Mutations in a minibinder against a DUF3990 domain-containing protein

The binder covered a largely helical surface of a DUF3990 domain-containing protein from Alphaproteobacteria, where aromatic and aliphatic side chains lie among polar and charged ones. All structures and outcomes below are model predictions, and none was tested experimentally.

Target sequence: MSRHATSFVLGYHGCRREVAARIIAGGLDLDHSDKDYDWLGSGAYFWESDFHRASEWAEFKFKSEAAVIGAVIDLGNCLDLVNRHDLEVVRAAHGKFLDFCTSTQSPVPQNLDLRADPHGDKLLRKLDCAVINFLNNSLDAYDKTTAYDTVRGMFVEGGALYDGSGFREKSHVQIAVRNNNVIKGYFVPRIA

Starting binder, 64 residues: MSEKLKKIADGFDGDFGRNLRDMAKKLEKLAKSDDEEDRRRATKALFHLVFIAEFVLEYRESRR

Predicted structure:
């Protein structure tokens, strides 16, 4: 198990203006997403350190009603998908999840493209969502002291940044918060 | 499948092992219900718990 020892990070969350206002006023906390295609599983989702990307998403989703809130997040016990040990945990979860699907003749969810995705980014990550949820639901049932507070990963997205590049132009880091107690405060970004 | 789950449960000390054994007994009874839907759900739940427990065993191994 990998754990972030010391760092608070800034996360940005796209939402409607009304929701943002209520959260900032202290009358509301973020709900966890339970969508079956959110690749880091159930949780409250943030772009790490990337206000611009959160803003782009919010404007696409909510148009004139778009807003972005900031959050100070203590990652806590983090399942970090750029850590080799954490990736091995995810691989093990996938193996057992697949065994479950096979043994019960249940269809295996698939990562899918949105309708018009010129880069094949698989923006609907149903397989990854199911695997991460199986992982975390299993550990929650086993021992709450091993429960992950957050899941963090780099979403590789978009075309090559330049000819021959391994960098992708829309890549970003996301955090799914599973325990809202690690959100130490919300704030209004300057542009909001 | 309930026997497999009970055997796996013996590999855990404390509440998790106890909970797995208790669920195995309850699901074994439901798997013999006259209600087809109860039998189907109970069997699927038994498989689910087995693979949860096997993942947890692998998880503990990976922490060495």
């Amino acid at each position: 198990m990998s754990r972030h020892a010391t760092s608070f990070v800034l996360g940005y969350h796209g939402c409607r203006r009304e929701v943002a206002a209520r959260i900032i006023a202290g009358g509301l906390d973020l709900d966890h997403s339970d969508k079956d295609y959110d690749w880091l599983g159930s949780g409250a989702y943030f772009w790490e350190s990337d206000f611009h990307r959160a803003s782009e998403w919010a404007e696409f989703k909510f148009k004139s009603e778009a807003a972005v809130i900031g959050a100070v997040i203590d990652l806590g016990n983090c399942l970090d998908l750029v850590n080799r040990h954490d990736l091995e945990v995810v691989r093990a979860a996938h193996g057992k999840f697949l065994d479950f699907c096979t043994s019960t003749q249940s269809p295996v969810p698939q990562n899918l493209d949105l309708r018009a995705d010129p880069h094949g980014d698989k923006l609907l990550r149903k397989l990854d969502c199911a695997v991460i949820n199986f992982l975390n639901n299993s550990l929650d049932a086993y021992d709450k002291t091993t429960a992950y507070d957050t899941v963090r990963g780099m979403f590789v997205e978009g075309g090559a940044l330049y000819d021959g590049s391994g960098f992708r132009e829309k890549s970003h880091v996301q955090i799914a918060v599973r325990n809202n107690n690690v959100i130490k405060g919300y704030f209004v970004p300057r542009i909001a | 499948m309930s026997e497999k789950l009970k055997k796996i449960a013996d590999g855990f000390d404390g509440d998790f092992g106890r909970n797995l054994r208790d669920m195995a007994k309850k699901l074994e009874k439901l798997a013999k219900s006259d209600d087809e839907e109860d039998r189907r759900r109970a069997t699927k739940a038994l498989f689910h718990l087995v693979f949860i427990a096997e993942f947890v065993l692998e998880y503990r191994e990976s922490r060495r």

Most contacts came from the binder's third helix, whose Phe55 sat among target Val89, Ala92, Ala93, Lys96, Phe134, Leu135, Ser138 and Leu139. Binder Phe12, in a loop, and Phe16, in the second helix, met target Tyr142. Each round mutated the best design so far, called the parent. Below, mutated positions are the binder's and their contact partners are the target's.

In round 1, Lys44Arg, His48Leu and Phe51Ala were predicted to strengthen engagement with the target, and the variant became the parent. Arg44 kept Phe100 and traded Thr104 for a hydrogen bond to Ser106. Leu48 retained Phe100 but lost Phe134, which Ala51 now touched. The departing Phe51 had lain against Lys96, Asp99, Phe100 and Ser103, so a smaller side chain may suit that partly polar spot, although no mutation was tested alone.

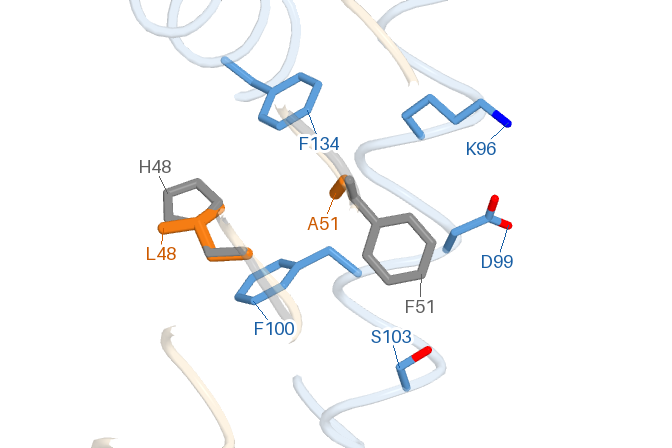
Phe51Ala and His48Leu beside target Lys96, Asp99, Phe100 and Phe134, with old side chains gray, new ones orange and target residues blue. Throughout, dashed lines are the polar contacts of just the one model drawn; only those that persist from model to model count as bonds in the text.

In round 2, modelled binding after Phe16Leu, Glu58Asp and Tyr59Arg fell far below the parent's. Leu16 lost Ala141, and Asp58 exchanged Ala92 for a salt bridge with Lys96. Arg59 left Val89, forming a salt bridge with Asp143 and hydrogen bonds to Thr146 and Tyr148. These polar gains apparently could not replace the lost nonpolar contacts.

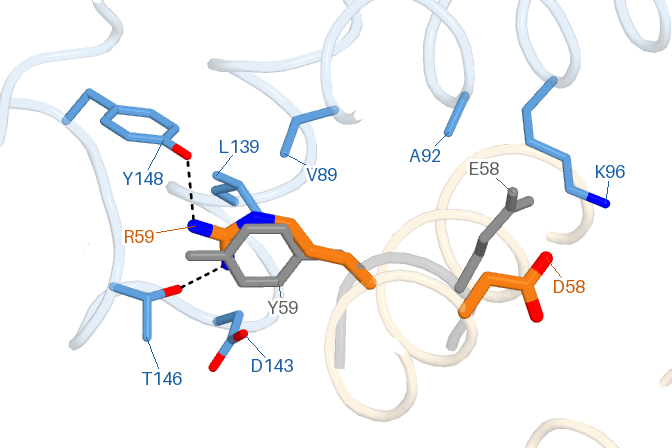
Tyr59Arg and Glu58Asp with target Val89, Lys96, Asp143 and Tyr148.

In round 3, introducing Phe16Lys, Arg44Gln, Phe47Glu and Glu58Gln sharply lowered predicted affinity. Lys16 bonded to the Tyr142 backbone but lost Ala141, while Gln44 gave up Phe100 and Ser106 for Thr104. Gln58 still touched Ala92. Glu47 gained a hydrogen bond to Ser103 but placed a charge against the Phe100 ring, a possible cost.

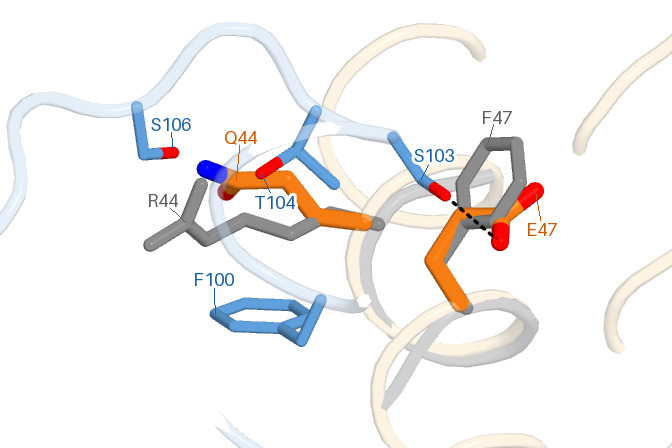
Phe47Glu and Arg44Gln with target Phe100, Ser103, Thr104 and Ser106.

In round 4, the variant carrying Phe12Met, Phe16Trp, Ile52Glu and Phe55Tyr was expected to engage far more weakly. It could not be placed reliably, so its contacts are unknown. In the parent, Ile52 and Phe55 both touched Phe134, and adding a charge and a hydroxyl there may have been unfavorable.

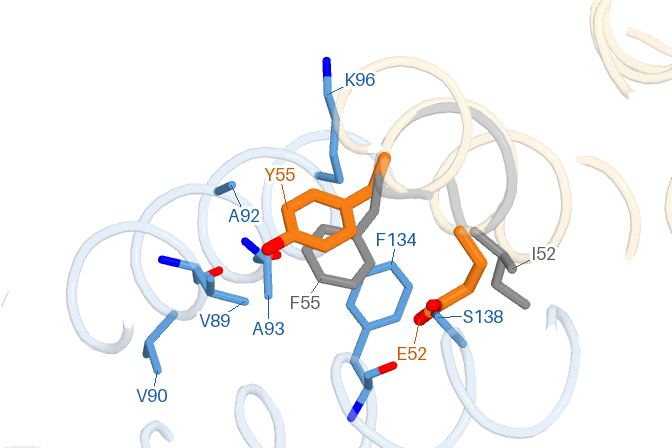
Phe55Tyr and Ile52Glu laid onto the parent's pose, near target Val89, Phe134 and Ser138.

In round 5, computed binding moved upward after Phe16Tyr, Asn19Tyr, Phe47His and Ile52Gln, and this variant became the parent. Tyr16 preserved the contacts with Ala141 and Tyr142, while Tyr19, like the asparagine before it, made no lasting contact. His47 stayed against Phe100, Ser103 and Thr104 and added a hydrogen bond to Ser103. Gln52 kept Phe134 and Ser138. Elsewhere, Ala51 reached Phe100 and binder Glu54 lost its salt bridge with Lys96. Adding polar groups without surrendering contacts plausibly suited this mixed surface, though the credit cannot be divided.

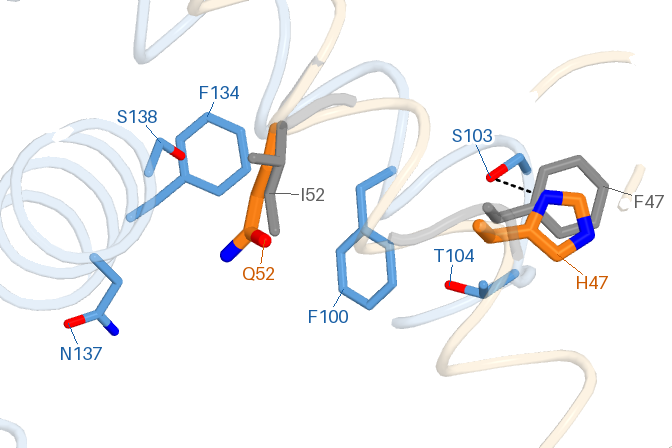
Phe47His and Ile52Gln with target Phe100, Ser103, Phe134 and Ser138.

In round 6, introducing Tyr16Leu, His47Leu and Phe55Asn greatly reduced predicted affinity, and no dependable binding pose emerged. Leucine cannot reproduce the His47 hydrogen bond, and a small, polar asparagine would probably leave the mostly nonpolar Phe55 pocket underfilled.

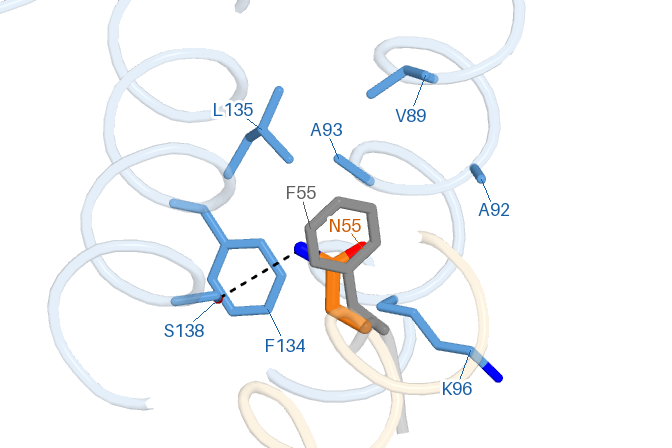
Phe55Asn with target Val89, Ala93, Phe134 and Leu135.

In round 7, Phe12Leu, Tyr16Ile, Leu48Tyr and Glu58Trp made predicted engagement fade markedly. Tyr48 matched leucine's contacts in this parent, Phe100 and Phe134, and Trp58 added Val89. However, Leu12 lost Tyr142, Ile16 lost Ala141, and the hydrogen bond from His47 to Ser103 disappeared. Removing both rings near Tyr142 may have contributed.

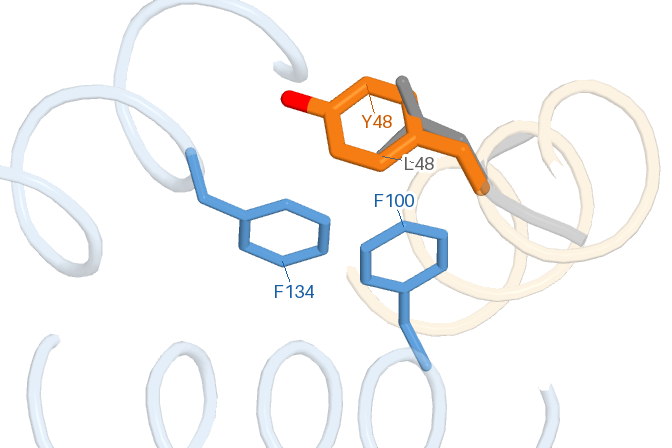
Leu48Tyr with target Phe100 and Phe134.

In round 8, modelled binding dropped steeply after Arg44Ala, Ala51Pro, Gln52Thr and Tyr59Met. Ala44 no longer reached the target, Thr52 lost Phe134 and Met59 lost Leu139. Pro51 exchanged Phe134 for Lys96 and, lacking a backbone amide hydrogen, may have strained the third helix.

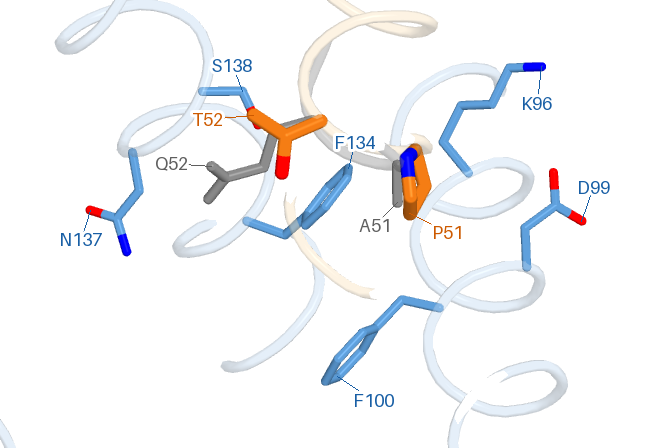
Ala51Pro and Gln52Thr with target Lys96, Phe100, Phe134 and Ser138.

In round 9, introducing Ala51Gly, Phe55Tyr, Tyr59Phe and Arg60Thr cut predicted affinity heavily. The binder shifted: Tyr55 now met Lys35 and Tyr37, Phe59 met Lys61, and Thr60 met Leu114, whereas Arg60 had only grazed Tyr142. Gly51 made no stable contact. Glycine's poor helix propensity and the altered ring at 55 may both have loosened the original arrangement.

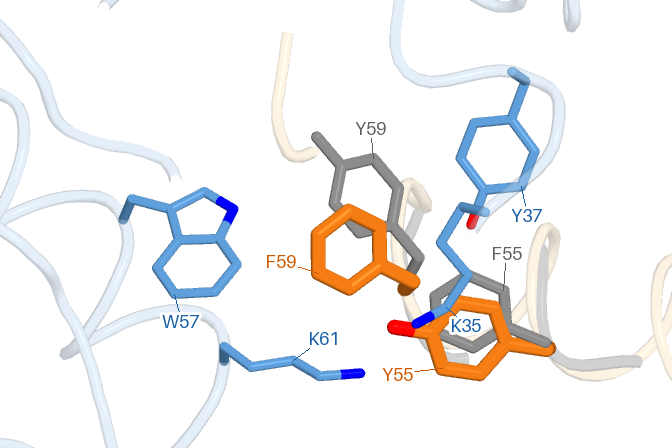
Phe55Tyr and Tyr59Phe near target Lys35, Tyr37 and Lys61, with the parent laid onto the new pose.

In round 10, the Glu54Ser, Phe55Tyr and Tyr59His variant was predicted to engage less strongly than the parent. Ser54 kept Lys96 and removed a negative charge near Asp99, while His59 retained Val89 and Leu139. Tyr55 stayed in the pocket and bonded to the Val89 backbone but lost Ser138. That bond may not have repaid the cost of burying a hydroxyl.

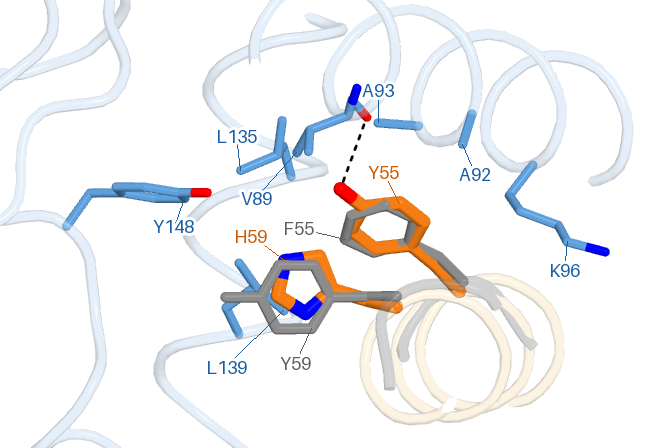
Phe55Tyr and Tyr59His with target Val89, Ala93, Leu135 and Leu139.

In round 11, computed binding moved far downward after His47Thr, Gln52Asp and Tyr59Trp. Trp59 added Tyr142 and a hydrogen bond to Tyr148, and Asp52 bonded to Ser138. Yet Thr47 lost Ser103, Asp52 lost Phe134 and Ala51 left Phe100, suggesting that the shorter side chains at 47 and 52 covered this region less well.

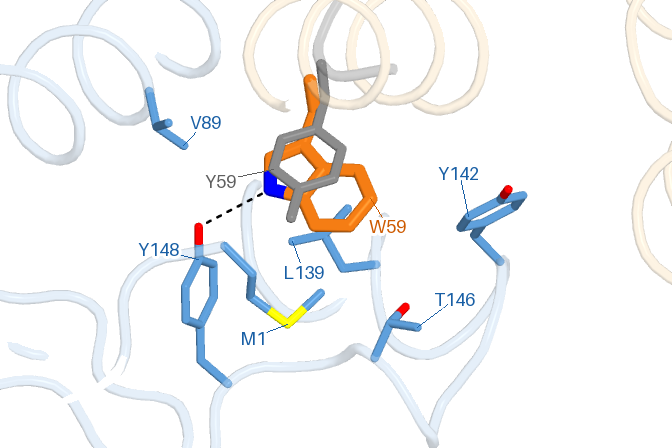
Tyr59Trp with target Val89, Leu139, Tyr142 and Tyr148.

In round 12, introducing His47Asp, Ala51Lys and Tyr59Met lowered predicted affinity substantially and left the binder's placement uncertain. On the parent's geometry, Asp47 would bring a charge to Phe100, and Lys51 a long, charged chain to the space by Phe100 and Phe134. Met59 removed the ring that had covered Val89 and Leu139.

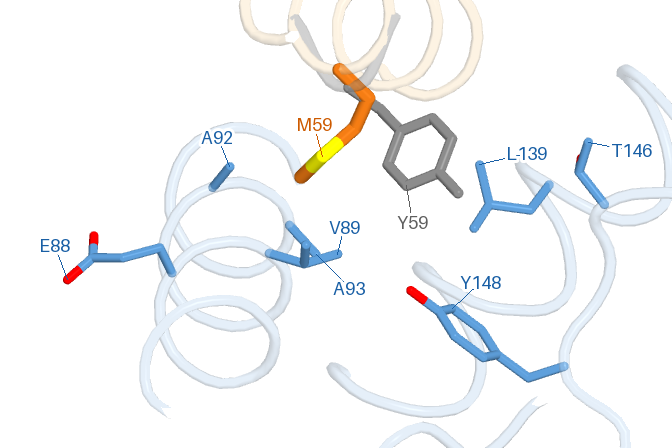
Tyr59Met laid onto the parent's pose, near target Val89, Leu139 and Tyr148.

In round 13, Tyr16Leu, Phe55Met and Glu58Tyr were expected to weaken engagement greatly. Met55 occupied the pocket but missed Val89 and Leu139, suggesting that a flexible chain filled it less fully than a ring. Tyr58 added Lys96, but Leu16 lost Ala141, binder Phe12 left Tyr142, and His47 lost its hydrogen bond.

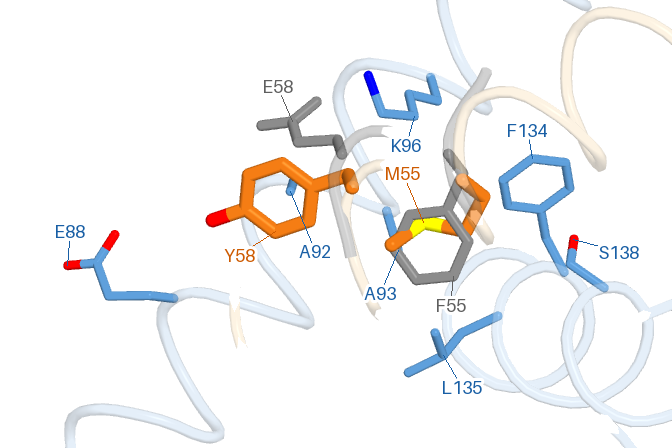
Phe55Met and Glu58Tyr with target Ala92, Lys96, Phe134 and Leu135.

In round 14, modelled binding declined sharply after Arg44Gln, Phe55Gln, Glu58Leu and Tyr59Arg. The model found no trustworthy arrangement, so contacts could not explain the result. Polar side chains had replaced both rings facing Val89 and Leu139, probably a poor match for those aliphatic residues.

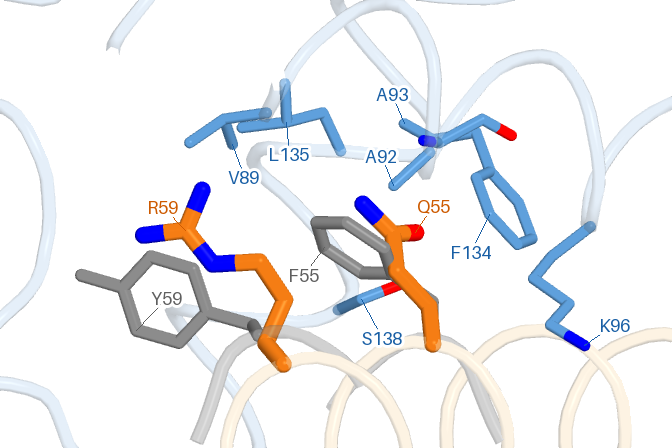
Phe55Gln and Tyr59Arg laid onto the parent's pose, near target Val89, Ala93 and Leu135.

In round 15, introducing Tyr16Ile, Gln52Leu and Arg60Ile caused a large fall in predicted affinity. Ile60 settled against Tyr142, but Ile16 lost Ala141, Leu52 and Leu48 both lost Phe134, and His47 no longer bonded to Ser103. Because isoleucine at 52 had reached Phe134, side-chain shape may matter there as well as polarity.

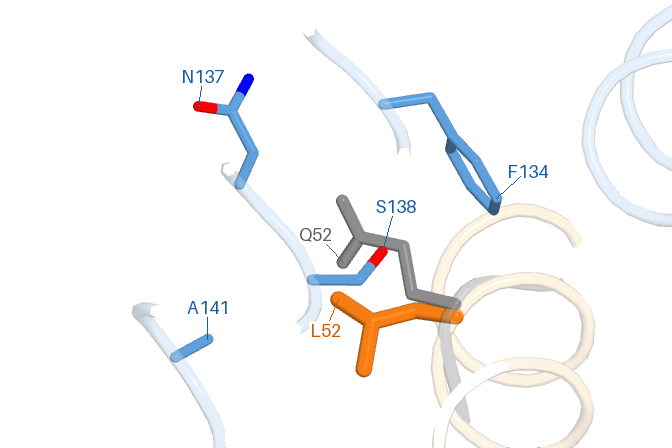
Gln52Leu with target Phe134, Asn137, Ser138 and Ala141.

In round 16, predicted engagement faded considerably with Arg44Thr, Ala51Leu, Phe55Trp and Arg63Trp. Thr44 lost the Ser106 bond, Leu51 traded Phe134 for Asp99, and Trp55 also lost Phe134. Trp63, at a previously unengaged position, gained contacts including His85, Glu88 and Val89. These apparently did not offset the disturbance around Phe134.

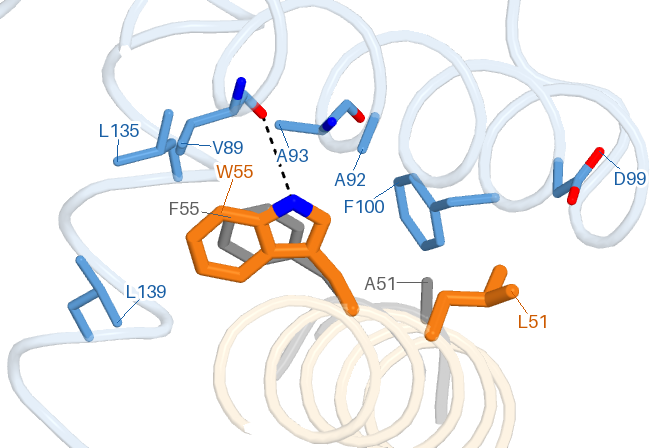
Phe55Trp and Ala51Leu with target Val89, Asp99, Phe100 and Leu139.

The best design overall came from round 5. It carried Phe16Tyr, Asn19Tyr, Lys44Arg, Phe47His, His48Leu, Phe51Ala and Ile52Gln, was predicted to bind better than the starting binder, and had a confidently modelled interface.

Final binder: MSEKLKKIADGFDGDYGRYLRDMAKKLEKLAKSDDEEDRRRATRALHLLVAQAEFVLEYRESRR

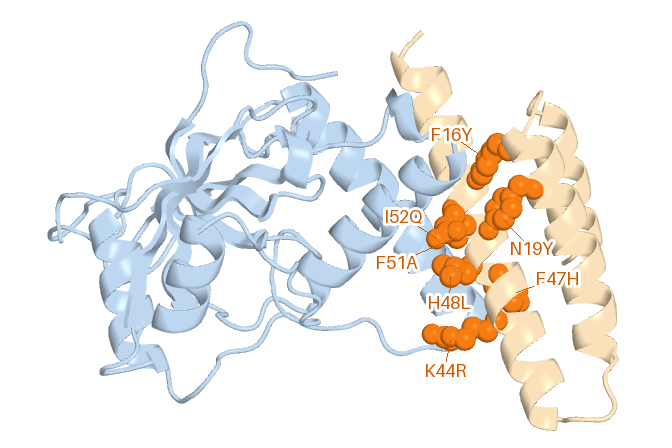
The final complex, with the target pale blue, the binder pale orange and side chains that differ from the start as orange spheres.

Since mutations always came in groups, the preferences at single positions are inferences. The predictions favor phenylalanine at binder position 55, in the pocket lined by target Val89, Ala93, Phe134, Leu135 and Leu139, with Tyr59 alongside. Every variant that replaced either fared worse. They also favor Phe12 and a phenylalanine or tyrosine at 16, against target Tyr142. Around target Phe100 and Phe134, they favor nonpolar Leu48, small Ala51 and uncharged Gln52, flanked by Arg44 and His47, which can cover Phe100 while hydrogen bonding to Ser106 and Ser103.

The predictions argue against charges at 47, 51 and 52, against bulk, proline or glycine at 51, and against aliphatic replacements at 16. New salt bridges and peripheral contacts did not rescue variants that gave up central ones, so the modelled target favors a binder that keeps Phe100, Phe134 and the Val89 pocket covered and adds hydrogen bonds only where that coverage survives.